Scientist: The target is a helix-turn-helix protein from Shewanellaceae, or possibly one domain of it. The site spans helices and adjoining loops, and the binder is a nanobody, with each chain numbered sequentially.

Target: MKKKGSDLLKAGRTIRGFTQDEVAQIYGISSKTYGSWERGRTAVSYDDLSAIFDQVFQLPLDKVTEVACHAA

Starting binder: QLQLQESGPGLVKPSETLSLTCTVSGGSGPIRYNLWSWIRQPPGKGLEWIGHINSRGLTEYNPSLKNRVTISVDTSKNQFSLKLSSVTAADTAVYYCARYIPKRKEFDSRGQGTLVTVSS

Predicted structure:
């Protein structure tokens, strides 16, 4: 089962307890852009998704993806 | 406008611990929302990343320094600090504190730098 980048962003942010504004500012994008990614209005690229997980959340993307799929 | 200022001793004896503090001012909630970093430049060499920390205490360190480095943050004082233990002459460098921006892969604000000399 393939998870959307929006679902993974929300999961990682929830695990760390960040607000959307915190993630956006740490990563270096506007809160509007980040919110659009998390709501699924615009698609987050794999490069942005992986960089946010590596450098903002400091969580392994593959592990969070695995957990999210099994929780369905 | 975001401002960063390094402070600490400019001279450290070999085998002792180098200790620096960065004071962050300007901007709304400056320490809470950023990746705060330490970098250094030894004389005649390029920049070397030491590590970074966010306001939630999550750290990442350069693997070559990992066992000697500690970065900490004090959000109540808008400060973050560097401790580098067991220094040698090879640790002589200009040390900078900076904000790292992952999307752009660059430091968009940094202090003027402070020279730390390791010498007896």
């Amino acid at each position: 089962m393939k998870k959307k980048g929006s679902d993974l962003l929300k999961a990682g942010r929830t695990i760390r307890g960040f607000t959307q504004d915190e993630v956006a500012q740490i990563y270096g994008i506007s809160s509007k852009t980040y919110g659009s990614w998390e709501r699924g209005r615009t698609a987050v690229s794999y490069d942005d998704l992986s960089a946010i997980f590596d450098q903002v959340f400091q969580l392994p993307l593959d592990k969070v993806t695995e957990v999210a799929c099994h929780a369905a | 406008q975001l401002q960063l200022q390094e402070s600490g001793p400019g001279l450290v004896k070999p085998s002792e611990t180098l200790s620096l503090t960065c004071t962050v001012s300007g901007g709304s909630g400056p320490i809470r929302y950023n990746l705060w970093s330490w970098i250094r430049q030894p004389p005649g060499k390029g920049l070397e990343w030491i590590g970074h920390i966010n306001s939630r205490g999550l750290t990442e360190y350069n693997p070559s320094l990992k066992n000697r480095v500690t970065i900490s943050v004090d959000t109540s004082k808008n400060q973050f600090s560097l401790k580098l233990s067991s220094v040698t002459a090879a640790d002589t460098a200009v040390y900078y504190c900076a904000r790292y921006i992952p999307k752009r892969k660059e430091f968009d604000s940094r202090g003027q730098g402070t020279l730390v000399t390791v010498s007896s």

Colleague: All the structures and binding effects here come from computation, not measurement. In the binder's CDR1 loop, Tyr33 and Leu35 cover target Glu22, Gln25 and Ile26. In CDR2, Arg56 pairs with target Glu22, and Leu58 rests on target Arg16. In CDR3, Pro102 meets target Tyr27 and Gln55, while Lys103 pairs with target Asp48.

Scientist: Should I prioritize I101R+R104Q when choosing which binders to make?

Colleague: No particular reason; predicted binding is about unchanged. Ile101 only grazes the target, and Arg104 has no lasting contact. Their replacements hydrogen-bond to the backbone of target Gln25 and Gly28, respectively, but may merely replace bonds to water.

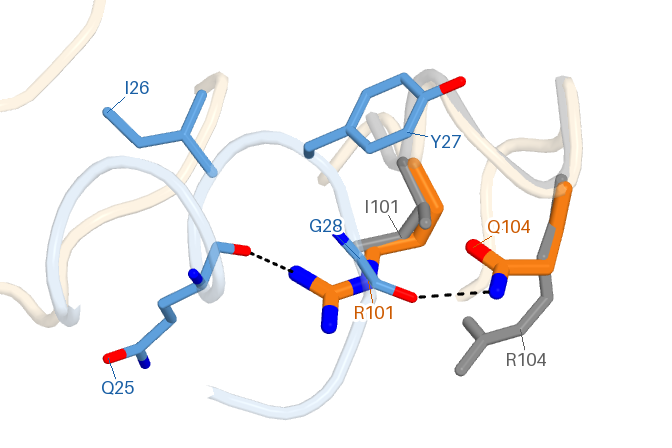
I101R+R104Q near target Gln25 and Gly28, with old side chains gray, new ones orange and target residues blue. Each close-up shows one of several predicted models, with close polar atoms joined by dashes; the discussion ignores those that don't recur across predictions.

Scientist: If the Y33F+L35A design were made, would it lose grip?

Colleague: Yes, its grip is predicted to loosen. Phe33 keeps the tyrosine's contacts, but Ala35 scarcely reaches target Ile26, which leucine covers. Lost hydrophobic packing is a plausible cause, although binder Pro102 now meets Ile26 and the two swaps aren't separated.

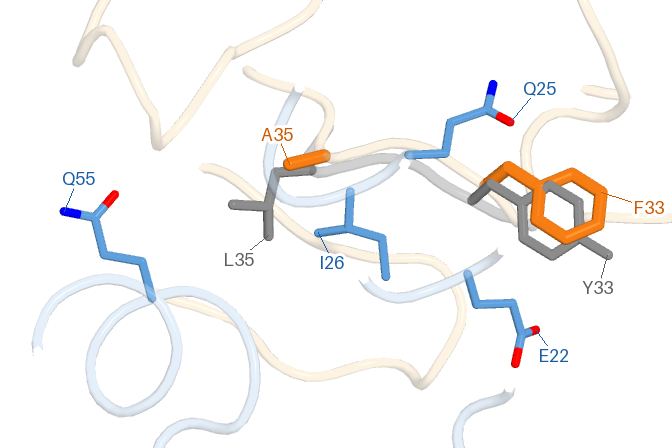
Y33F+L35A beside target Glu22, Gln25 and Ile26.

Scientist: Give a verdict on T59R+K103R+R104K: tighter, looser, or the same?

Colleague: About the same, as modelled. Arg103 preserves the lysine's salt bridge to target Asp48 and backbone bond to target Tyr27, as suits another long, positive side chain. Binder position 59 still only brushes target Gln58, and 104 still has no stable partner.

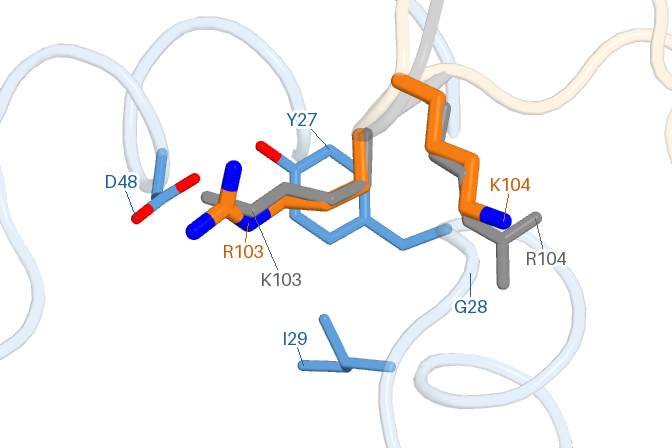
K103R+R104K with target Tyr27, Ile29 and Asp48.

Scientist: Is the effect of L35T+R56F+I101N on affinity positive, negative, or null?

Colleague: Strongly negative in the prediction, with no reliable placement of the binder. Threonine offers target Ile26 less hydrophobic surface, phenylalanine cannot form a salt bridge with target Glu22, and asparagine puts a polar group near target Tyr27. Any of these could contribute.

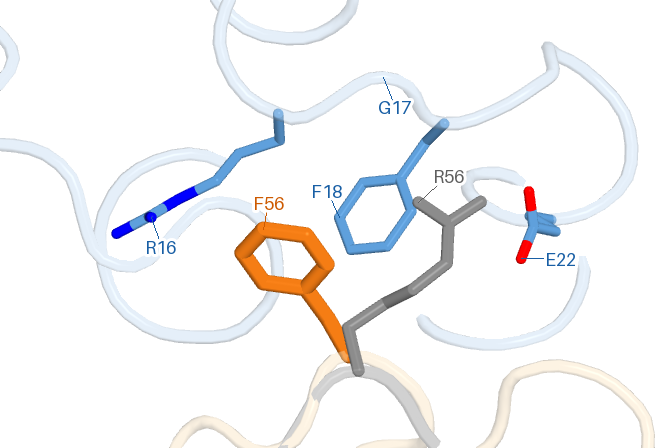
R56F near target Phe18 and Glu22, with the variant laid onto the earlier pose.

Scientist: Does I101L+K103R deserve priority?

Colleague: No, predicted binding falls sharply, and no dependable bound arrangement emerges. Both swaps are conservative, and Arg103 reaches target Asp48 in another combination. Leucine's different branching at 101, or the pairing itself, might disturb CDR3, but the contacts don't settle it.

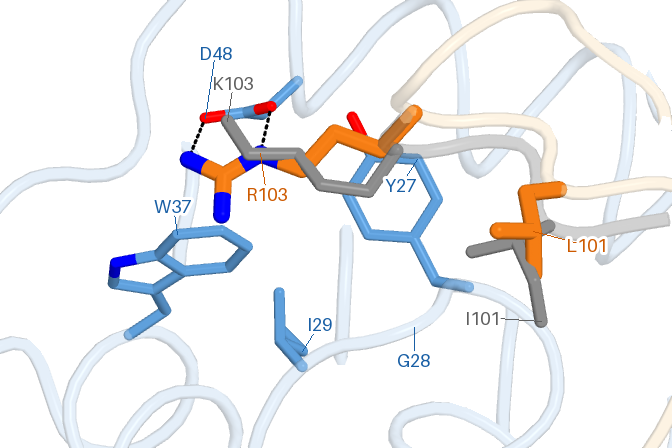
I101L+K103R with target Tyr27, Trp37 and Asp48.

Scientist: Would R99K cost the binder its grip?

Colleague: No, the expected grip stays about the same. Arg99 in CDR3 only skims target Gln25, so little seems lost when lysine makes no regular contact. Binder Glu60 also comes near the similarly negative target Asp54, without an evident net cost.

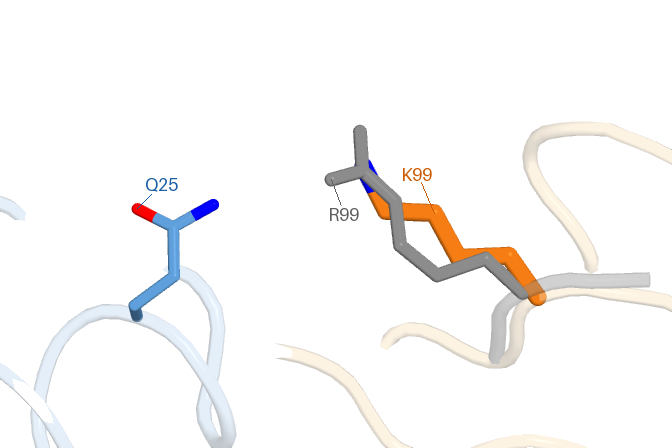
R99K near target Gln25.

Scientist: What's the verdict on R56F alone?

Colleague: Much the same predicted binding. Phenylalanine gives up the salt bridge to target Glu22 and the hydrogen bond to target Gly17's backbone, but still lies against target Phe18. Those polar links look dispensable, and this swap alone doesn't explain the earlier triple's decline.

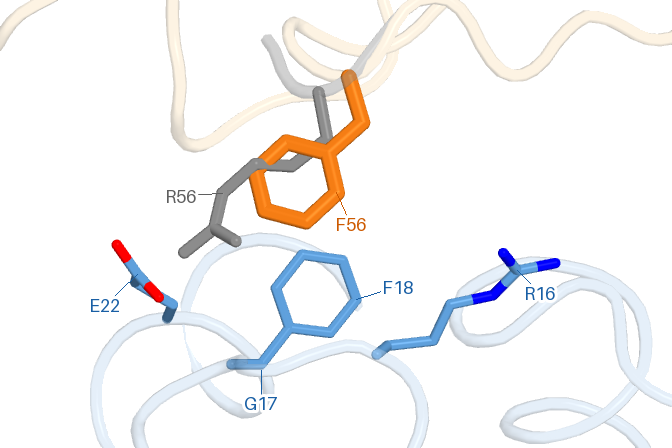
R56F beside target Gly17, Phe18 and Glu22.

Scientist: Is K103I positive, negative, or null for affinity?

Colleague: Negative, by a large computed margin, leaving the binder's position uncertain. Lysine stretches along target Tyr27, Gly28 and Ile29 to pair with Asp48. Isoleucine is shorter, branched and uncharged, so this site probably needs reach and positive charge.

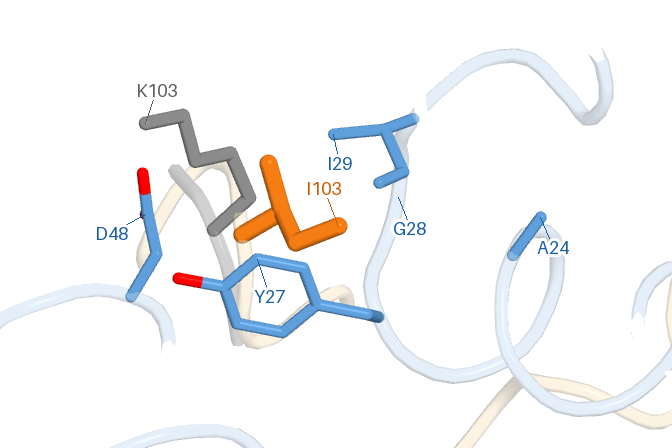
K103I near target Tyr27, Ile29 and Asp48, with the variant laid onto the earlier pose.

Scientist: Should I put N54L+P102S high on my list?

Colleague: No, move it down; modelled binding falls. Leu54 turns asparagine's glancing contacts into packing against target Phe18, Ile26 and Val56, while Ser102 still meets target Tyr27 and Gln55. The contacts don't explain the loss, though removing proline's rigid ring might make CDR3 floppier.

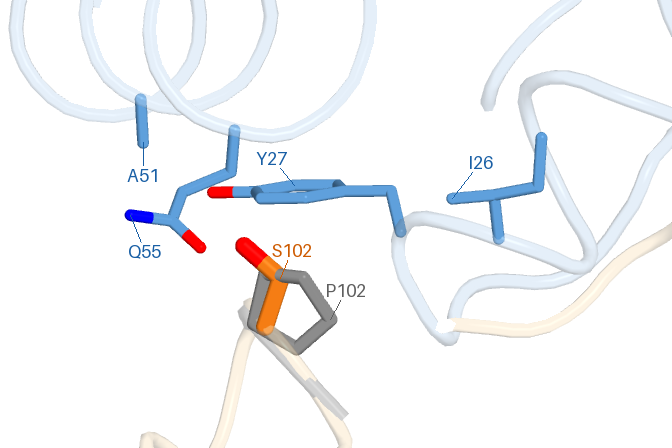
P102S beside target Tyr27 and Gln55.

Scientist: Would an R56N design hold less firmly?

Colleague: No, its predicted hold is similar. Asparagine loses arginine's salt bridge, hydrogen-bonds to the backbone of target Arg16 instead of Gly17, and stays against target Phe18. No swap has been kept, so the start remains the best design so far.

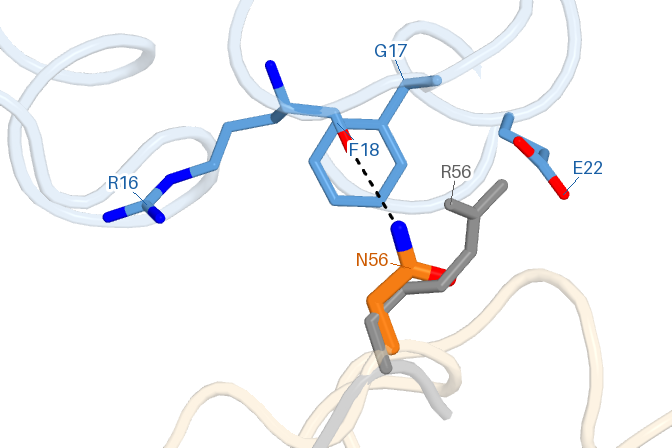
R56N with target Arg16, Gly17 and Phe18.

Scientist: Tighter, looser, or the same for R32Y+N34L+E60D?

Colleague: Tighter, by prediction, making this the best design so far. Tyr32 drops arginine's faint contact with target Glu22, Leu34 grazes target Gln25 and Ile26 as asparagine does, and Asp60 newly brushes target Gln58. Binder Leu58 also gains packing against target Phe18. The loops may settle differently, but no single swap can take the credit. All three carry forward.

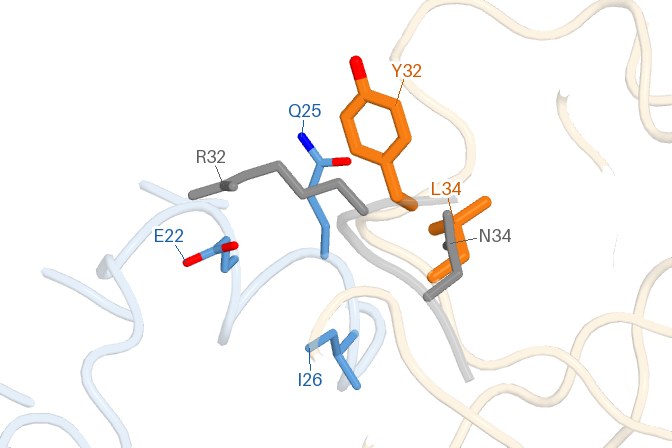
R32Y+N34L near target Glu22, Gln25 and Ile26.

Scientist: On that background, which way does R56D+T59N+K103H move affinity?

Colleague: Steeply down in the prediction, with no trustworthy complex. Asp56 could repel target Glu22, and histidine, shorter than lysine and mostly neutral, is probably a poor partner for target Asp48. Asn59 replaces a threonine that hardly touches the target. Their individual effects are unresolved.

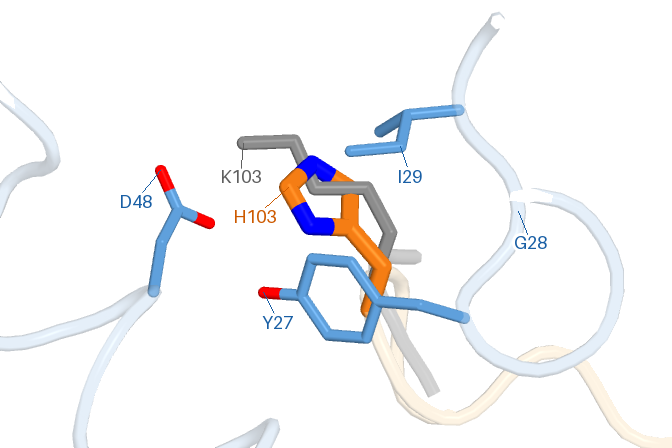
K103H near target Tyr27 and Asp48, with the variant laid onto the earlier pose.

Scientist: Is Y100W+P102L one to prioritize?

Colleague: No, expected binding falls. Trp100 loses tyrosine's light touch on target Gln55, while Leu102 adds target Ile26 to proline's contacts. Despite other gains, binder Tyr33 loses its backbone bond to Ile26, and binder Lys103 leaves target Gly28. Extra bulk or the missing proline may shift CDR3.

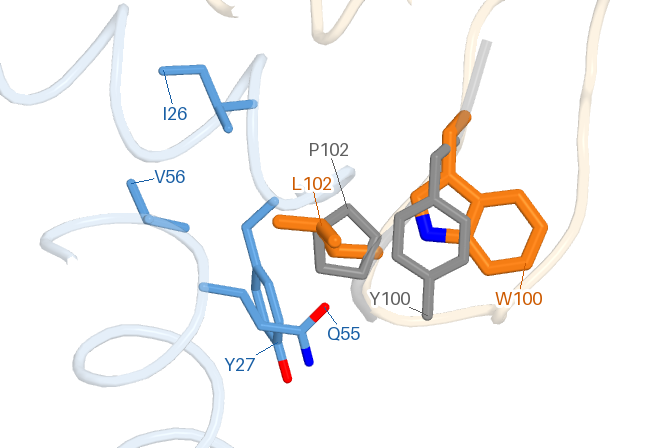
Y100W+P102L beside target Ile26, Tyr27 and Gln55.

Scientist: If D60Y+R104L were made, would it lose grip?

Colleague: No, its modelled grip tightens, and it becomes the best design so far. Tyr60 rests against target Gln58, which aspartate only brushes, while Leu104, like arginine, has no persistent contact. Binder Tyr33 releases target Glu22 and Ile26, and binder Leu58 leaves target Phe18. In exchange, binder Leu34 and Thr59 gain backbone hydrogen bonds with target Gln25 and Gln58, and binder Asn54 meets Ile26. Either swap could drive this rearrangement.

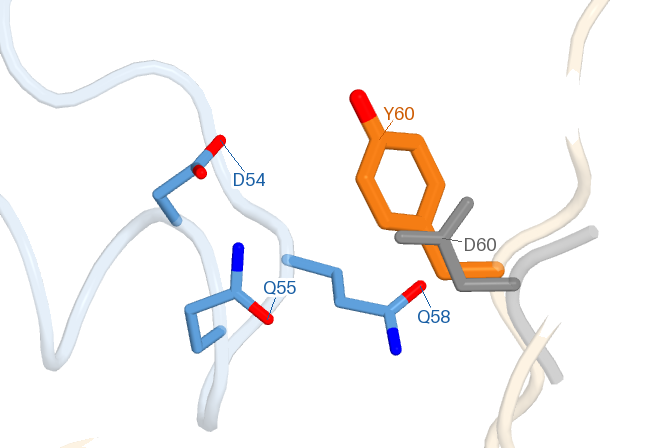
D60Y with target Asp54, Gln55 and Gln58.

Scientist: Your verdict on adding Y33F?

Colleague: Much looser, as computed. Phe33 keeps target Gln25 and regains target Glu22 and the Ile26 backbone bond, but binder Leu34 and Asn54 lose their new contacts. Only a hydroxyl is removed, and it has no clear partner, so it may support the loop's shape. This swap could also have contributed to the decline with L35A.

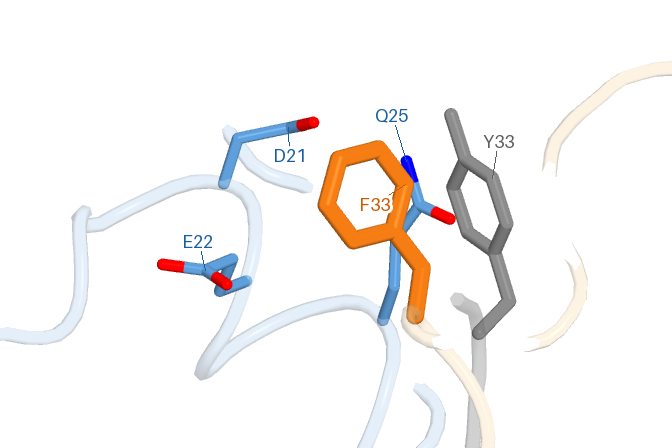
Y33F near target Glu22 and Gln25, with the old binder laid onto the new pose.

Scientist: Is the effect of Y60D positive, negative, or null?

Colleague: Positive for predicted affinity, so the swap is kept. Aspartate now sits against target Gln58 as tyrosine does, so that contact doesn't explain the gain. This design differs from the R32Y+N34L+E60D design only by R104L, which points to Leu104 as the helpful part of the earlier pair, perhaps through loop shape.

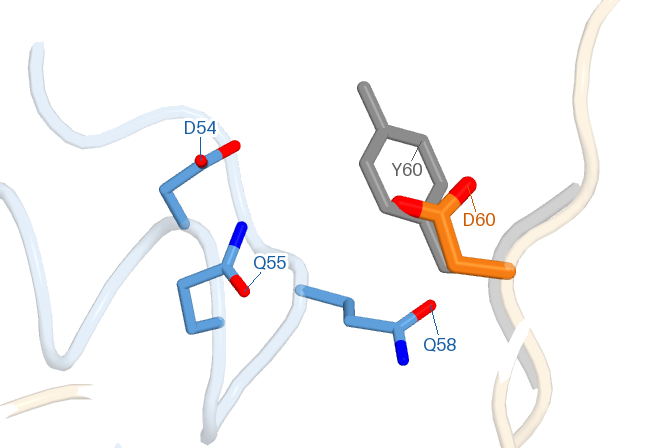
Y60D beside target Asp54, Gln55 and Gln58.

Scientist: Which design is best overall?

Colleague: That last one, R32Y+N34L+E60D+R104L, is predicted to bind far better than the start, with a confidently modelled interface.

Final binder: QLQLQESGPGLVKPSETLSLTCTVSGGSGPIYYLLWSWIRQPPGKGLEWIGHINSRGLTDYNPSLKNRVTISVDTSKNQFSLKLSSVTAADTAVYYCARYIPKLKEFDSRGQGTLVTVSS

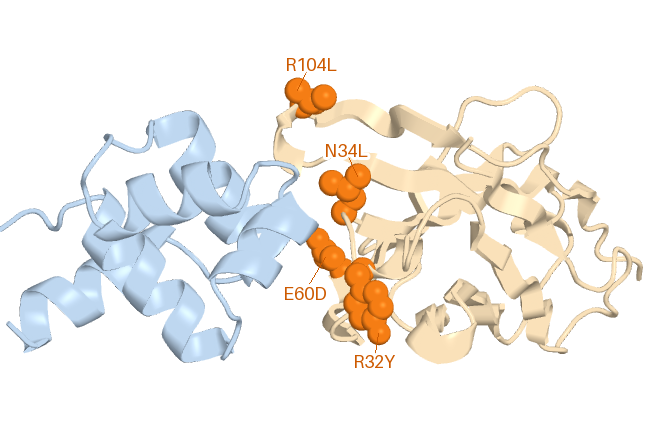
The final complex, with the target pale blue, the binder pale orange and changed side chains as orange spheres.

Scientist: So what does this target want from a binder?

Colleague: The predictions favor a long, positive side chain at binder position 103 facing target Asp48, most dependably lysine. They favor Tyr33 against target Gln25 and, on evidence from combined swaps, hydrophobic Leu35 on target Ile26 and rigid Pro102 on target Tyr27 and Gln55. Binder Leu34 bonds to Gln25 through its backbone, Asn54 adjoins Ile26, and Leu58 and the small, acidic Asp60 meet target Gln58. Position 56 accepts arginine, phenylalanine or asparagine against target Phe18, while Leu104 appears to help indirectly.

They argue against phenylalanine at 33 and shorter, neutral residues at 103, and suggest caution about shrinking Leu35, replacing Pro102 or combining Leu101 with Arg103.